The target was the excreted virulence factor EspC (type VII ESX diderm) from Saccharopolyspora shandongensis.

Target sequence: MSALERVLADVDAALMGISTGQQGIVHAQECLDEAGRPDGLGMLLGSRDEGALHALECADRAANELVRLHQMLSKIHDAVTPVAPVDQRKAGRRSKTVDW

Starting minibinder sequence: MIREFLKSFDRTNKLMLEFLDAIDNEEVVEKVEKAIDEFLNAFDSIFDGFELIASEEIVEEMEELRKRRRKELEEVKERKRERKRRRR

Predicted starting complex, target first:
């Protein structure tokens, strides 16, 4: 395997890990949304009032941060993505820059 | 970009742990714990990917963060178990 082929394989594996992680973040968002649904938090208010507003704030802020994390991973994924597979007319031109 | 990601990840994890700590309803607690588990598992997948392409410094920062976040989750779970026992 050439050095170039090895680098491309490592980049492909890295992108797969990032994409799998993005799917995991979506799953975390879904779980958090279920926990923060009015029905769930309504049970908190009905059985305990203390901390309900704090819990709602934490859930809302966490949901917003998960959106930001998903967006950041998309940007990193794009930054890591190599130029199109070998195309002699495009050899030496990069559509994205990865600064490591 | 990666350093900003790590800061945002740390902040997100802290917020979810604060949410978990603030609730006592067992059904809601279970869902939040699952959300945090999924979030930490997502980080593991991202870490595996970054390990292949990131500098040793970044990988070390990610590993330290991963260990700290898992430790904090267990501490919150233990505090919640103790509160549950005291309520009885």
């Amino acid at each position: 395997m050439s050095a170039l082929e090895r680098v491309l394989a490592d980049v492909d594996a890295a992108l797969m890990g990032i994409s799998t992680g993005q799917q995991g973040i979506v799953h975390a968002q879904e779980c958090l949304d279920e926990a923060g649904r009015p029905d769930g938090l309504g049970m908190l208010l009905g059985s305990r009032d203390e901390g309900a507003l704090h819990a709602l704030e934490c859930a809302d802020r966490a949901a917003n941060e998960l959106v930001r994390l998903h967006q950041m991973l998309s940007k990193i994924h794009d930054a890591v993505t190599p130029v199109a597979p070998v195309d002699q007319r495009k050899a030496g031109r990069r559509s994205k820059t990865v600064d490591w | 970009m990666i350093r900003e990601f790590l800061k945002s990840f740390d902040r997100t994890n802290k917020l979810m742990l604060e949410f978990l700590d603030a609730i006592d309803n067992e059904e809601v607690v279970e869902k939040v714990e699952k959300a945090i588990d999924e979030f930490l598992n997502a980080f593991d997948s991202i870490f595996d990917g970054f390990e292949l392409i990131a500098s040793e410094e970044i990988v070390e920062e990610m590993e330290e963060l991963r260990k700290r976040r898992r430790k904090e989750l267990e501490e919150v779970k233990e505090r919640k178990r103790e509160r549950k026992r005291r309520r009885r």

All structures and outcomes here were computed predictions, and none was measured in an assay.

The first mutant carried K34F in the binder's second helix and, per the model, probably recognized the target far less well. The lysine had rested against target C31, and the phenylalanine added target H27. Nearby, however, binder A35 lost target L32 and binder E38 lost target A28, suggesting that the ring gained its contact at its neighbors' expense.

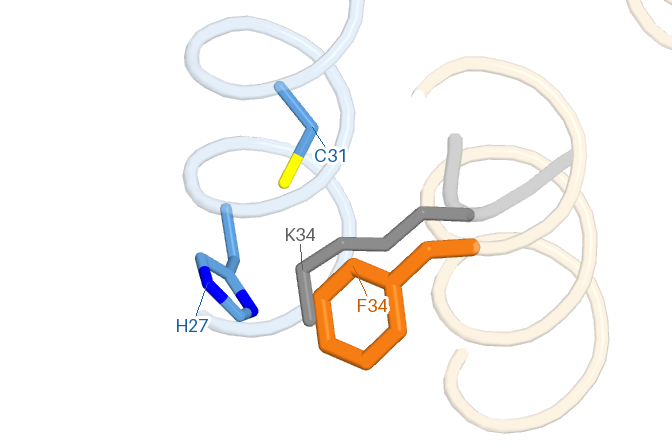
Binder K34F beside target H27 and C31, with the old side chain gray, the new one orange and target residues blue, as in all close-ups. Dashes in these pictures mark polar contacts in a single prediction; some don't hold up in repeat predictions, and the text doesn't count them.

With K34F/R87E, predicted affinity fell sharply from that of the parent sequence, still the starting design. The model could not place this binder reliably. Its R87, in the third helix, had made no lasting target contact, and K34F alone had already been costly, so the phenylalanine was the likelier cause.

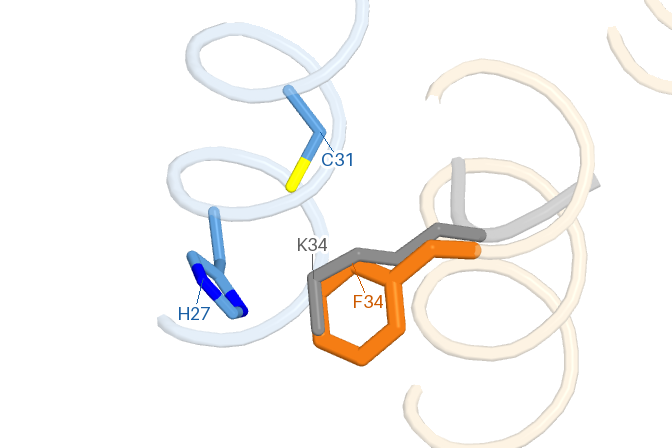
Binder K34F in the double mutant, with target H27 and C31.

In the A22E/I46K/L52V mutant, the binder's modelled hold was much weaker, and its position was uncertain. Binder A22, in the first helix, had lain against target A55, while in the second helix I46 had met target G21 and L73, and L52 target A13. Putting charges into two nonpolar contacts was plausibly expensive, though no mutation was isolated.

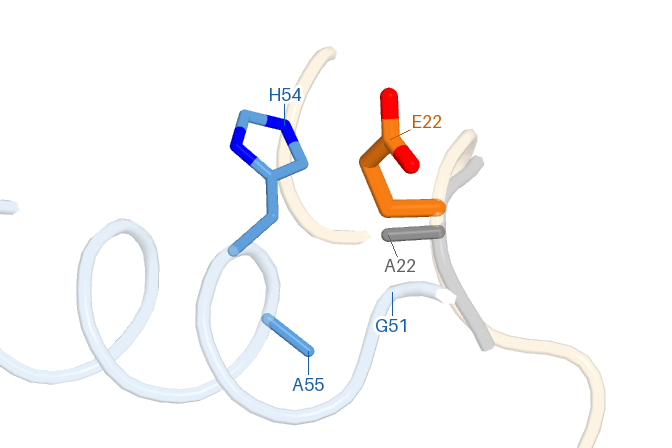
Binder A22E, laid onto the earlier design's pose, with target G51, H54 and A55.

S45R, in the binder's second helix, was predicted to impair recognition. Serine and arginine both touched target T20, so the contacts did not explain the loss. A long, charged side chain may have fitted poorly so close to the target helix.

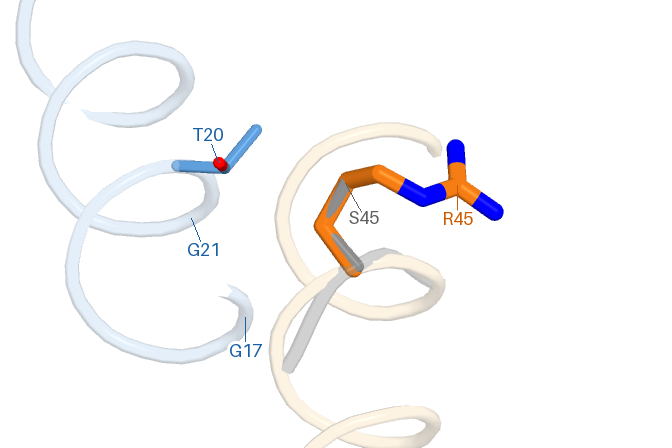
Binder S45R with target G17, T20 and G21.

Computed affinity also decreased following K31N/I53V, both in the second helix. Binder K31 had reached target E34 and A35, whereas the asparagine kept only A35. Binder I53 had spanned target A14, V80 and W100, whereas the valine kept only A14. Either shortening could have contributed.

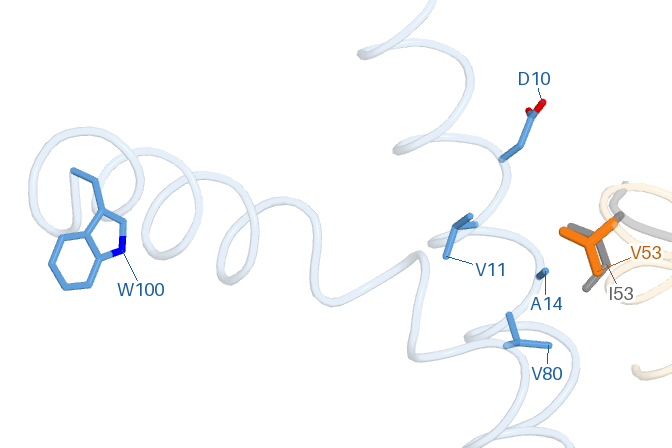
Binder I53V with target D10, V11, A14, V80 and W100.

With E4D, the binder's predicted hold was essentially unchanged. Both acids only grazed target M72 from the first helix, so removing a methylene had little to disturb.

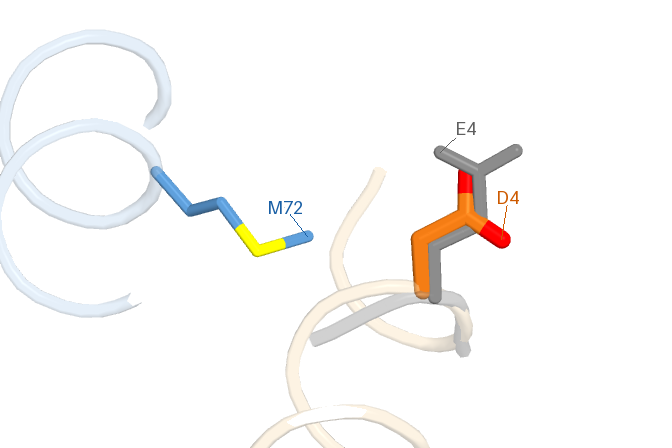
Binder E4D beside target M72.

According to the model, F50Y/L52D, late in the second helix, probably impaired recognition. Binder F50 had nestled against target I18 and I76, but the tyrosine left both and merely brushed target A14. The aspartate exchanged the leucine's contact with target A13 for a place beside the like-charged target D10. Binder G49 gained a backbone hydrogen bond to A14 and binder I53 reached D10, but these apparently did not offset the lost nonpolar contacts and likely repulsion.

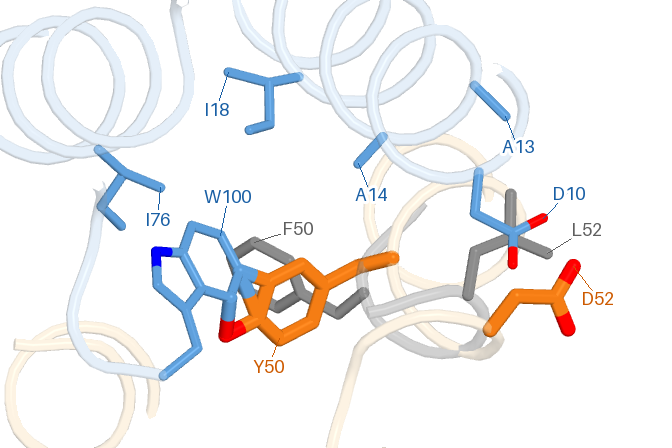
Binder F50Y/L52D with target D10, A13, A14, I18, I76 and W100.

Expected affinity was maintained following N25K, in the loop between the binder's first two helices. The asparagine had touched target M43 and L44, and the lysine kept only M43, suggesting that the L44 contact mattered little. The mutation was not retained.

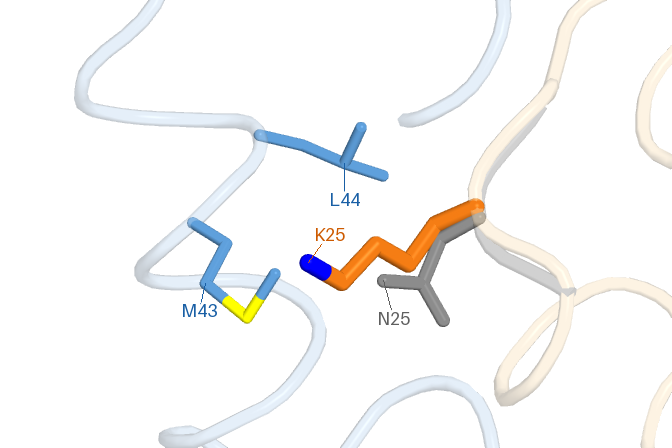
Binder N25K with target M43 and L44.

The F5V/T12R/G49L mutant had a far weaker predicted hold and no dependable binding mode. In the binder's first helix, F5 had covered target L69, M72, L73 and I76, and T12 had fitted against target E65, L66 and L69. In the second, G49 had skimmed target A14 and G17. Shrinking a hydrophobic anchor while enlarging two small residues offered several ways to spoil the fit, and these could not be separated.

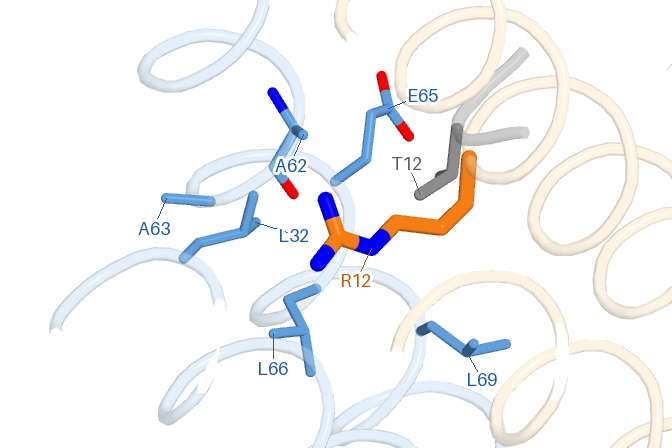
Binder T12R with target L32, A62, A63, E65, L66 and L69.

M1Q/R11Q was predicted to impair recognition severely. The binder's N-terminal methionine had touched target I76 and A79, and glutamine kept only I76. In the first helix, R11 had formed a salt bridge with target E65, albeit near the like-charged target R68, whereas Q11 only grazed target R61. Binder E38 also lost target H27. The missing ion pair and the reduced nonpolar cover were both plausible causes.

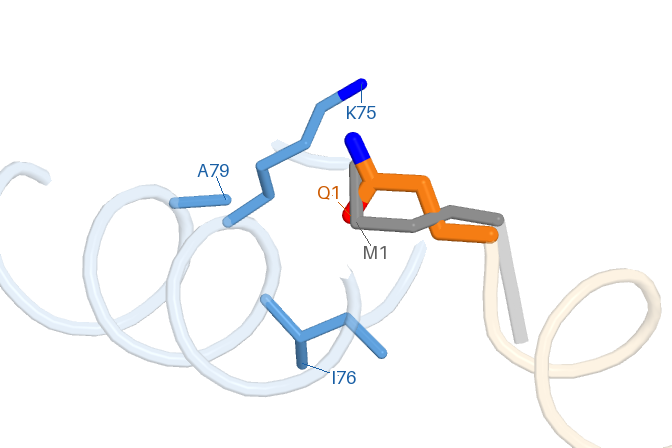
Binder M1Q with target K75, I76 and A79.

Following E38Y, in the second helix, computed affinity increased. The tyrosine kept the glutamate's contacts with target H27 and A28 and extended to C31, while binder A35 gained A28. A broad ring probably covered this largely uncharged patch better than a carboxylate did. It reached the same H27 and C31 as F34 had, but its neighbor now gained a contact. This mutant became the parent sequence.

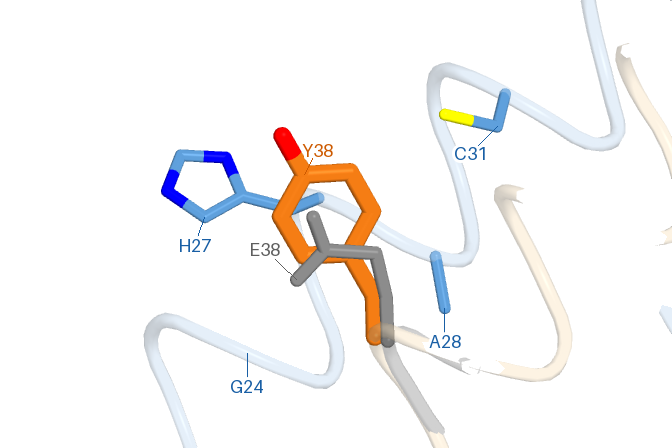
Binder E38Y with target G24, H27, A28 and C31.

In the M16N/E27K/F39E mutant, the modelled hold was stronger than that of the new parent sequence. The contacts offered little explanation. In the second helix, F39 had engaged target I25, L66 and L69, whereas the glutamate only brushed target I25 and A28, and position 27 had no persistent target contact before or after. In the first helix, N16 lightly touched target L32 as well as the A62 that methionine had grazed. Binder V28 gained target L41 and I53 gained target V98, while binder F5 lost target M72 and A35 lost target C31. All three mutations were carried forward, with no way to credit any one.

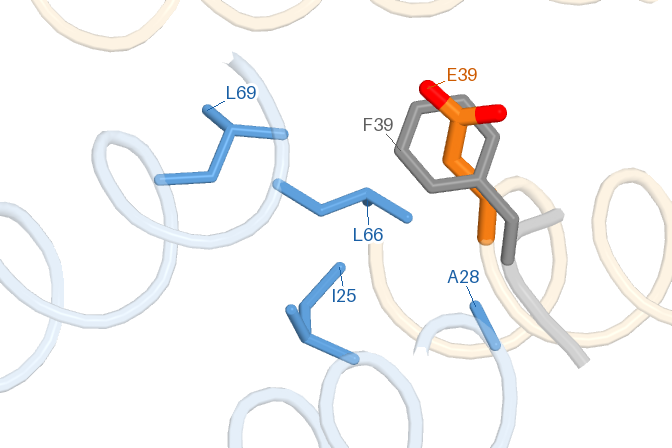
Binder F39E with target I25, A28, L66 and L69.

Per the model, K31R/E51W, both in the second helix, probably impaired recognition. Binder K31 had by now formed a salt bridge with target E34. The arginine paired with target D39 instead, hydrogen-bonded to the E34 backbone and stayed against E34 and A35. Binder E51 had grazed target K96, but the tryptophan found no stable partner. Binder F50 gained target V80, and I53 lost target V98. These exchanges did not clearly account for the decline.

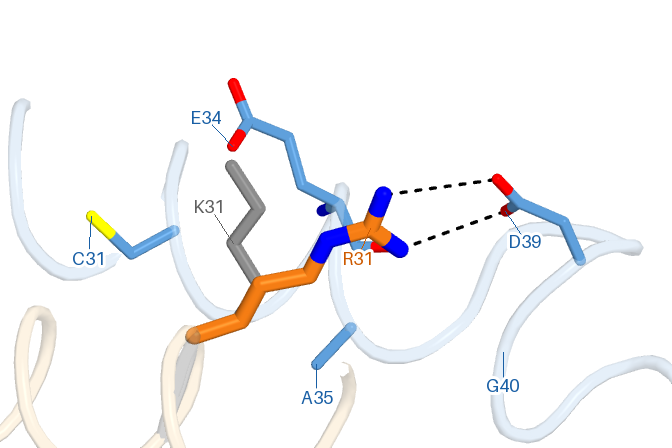
Binder K31R with target C31, E34, A35, D39 and G40.

Predicted affinity dropped steeply following M1I/A54Y/S55Q. The binder's isoleucine touched target K75 and I76 but, like the earlier glutamine, lost A79. In the loop after the second helix, A54 and S55 had lain lightly along the target's tail near K96 and T97. The tyrosine instead grazed target V80, and the glutamine hydrogen-bonded to the backbone of target S95. Binder E39 gained target L66, and I53 lost target V98. Either the altered N-terminus or the bulkier loop could have been responsible.

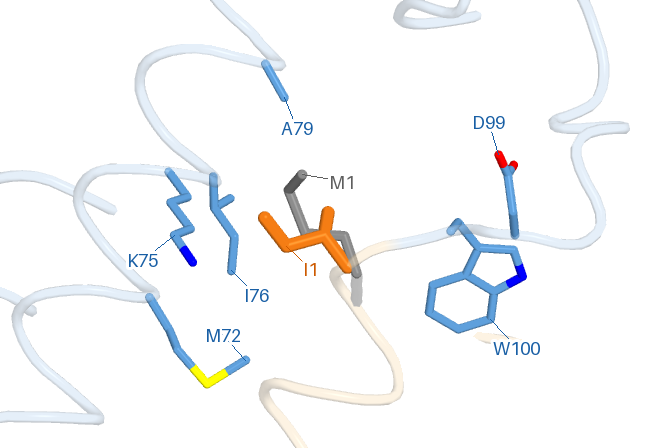
Binder M1I with target M72, K75, I76, A79, D99 and W100.

With S45A, the binder's expected hold was about the same, and the parent sequence was kept. Alanine preserved the contact with target T20. Taken with S45R, this suggested that a small side chain mattered more here than a hydroxyl. Binder I53 again lost target V98, so that loss was a poor explanation for the two preceding declines.

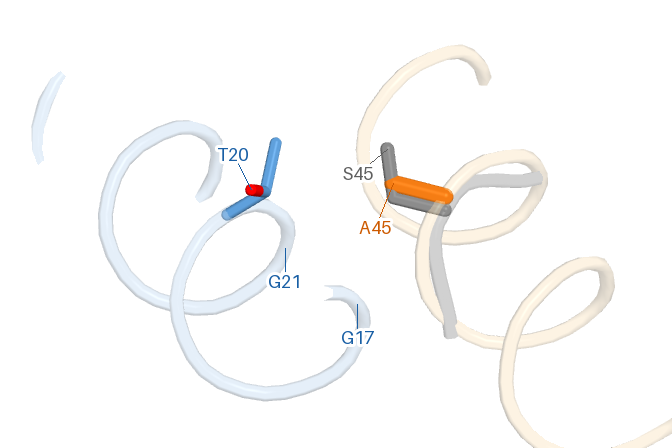
Binder S45A with target G17, T20 and G21.

K31N/F50M was predicted to enhance recognition. Binder N31 stayed against target E34 and A35 without the salt bridge, and M50 kept target I18 but released I76. Meanwhile binder I2 reached I76, F5 regained target M72 and K27 met target D39, although I53 lost target V98. The flexible methionine may have let neighboring side chains settle better. Still, neither mutation was tested alone, and K31N had earlier belonged to a poorer mutant. Both entered the parent sequence.

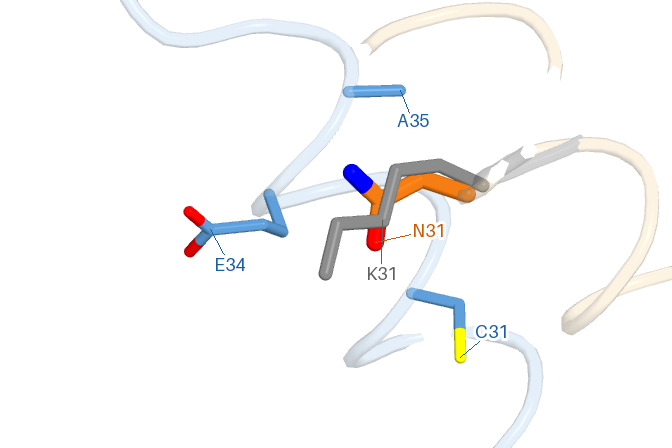
Binder K31N with target C31, E34 and A35.

Computed affinity was maintained following I53V/R88Q, and neither mutation was adopted. The binder's valine kept target D10, V11 and A14 but lost V80, while its C-terminal residue 88 had no steady partner in either form. Valine thus seemed tolerable in this background, where I53 no longer reached target W100 as it had originally.

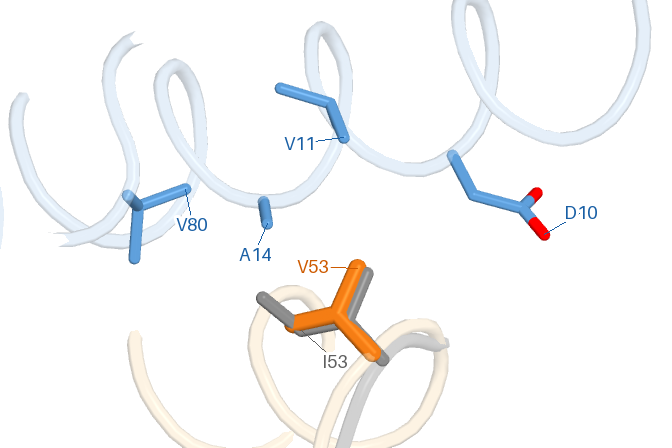
Binder I53V with target D10, V11, A14 and V80.

The best design was therefore the one completed by K31N/F50M, carrying M16N/E27K/K31N/E38Y/F39E/F50M in all. It was predicted to bind far better than the starting design, with a confidently modelled interface.

Final sequence: MIREFLKSFDRTNKLNLEFLDAIDNEKVVENVEKAIDYELNAFDSIFDGMELIASEEIVEEMEELRKRRRKELEEVKERKRERKRRRR

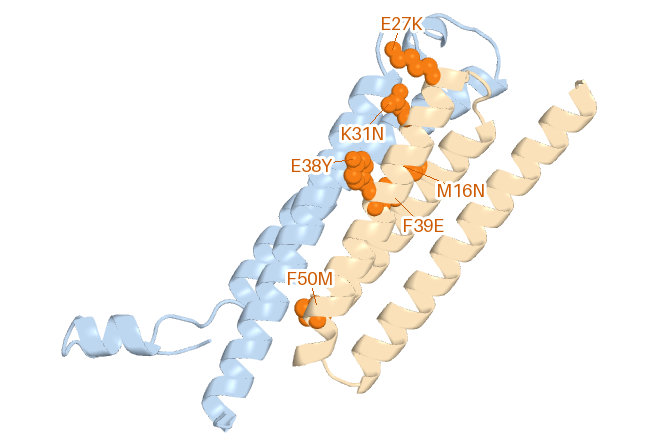
The final complex, with the target pale blue, the binder pale orange and side chains that differ from the start as orange spheres.

Overall, the predictions favored two binder helices laid against the target's largely nonpolar helical surface. Along the first, M1 and F5 supplied hydrophobic cover from target L69 to A79, the compact T12 fitted against target L66 and L69, and F19 spanned target L32, L41, C58 and A59. Binder R11 offered a positive charge to target E65, and in the final model K27, on the second helix, formed salt bridges with target E34 and D39. That helix favored nonpolar side chains at 46, 50 and 53, facing target L73, I18 and A14 respectively, and tolerated asparagine at 31 and glutamate at 39. The clearest single preference was tyrosine at binder position 38, over target H27, A28 and C31.

The predictions argued against phenylalanine at binder position 34, and for serine or alanine over arginine at 45. Less certainly, because the mutations came in groups, they discouraged replacing M1, F5 or R11, enlarging positions 12, 49, 54 or 55, putting charges at 22 or 46, and placing an acid beside target D10.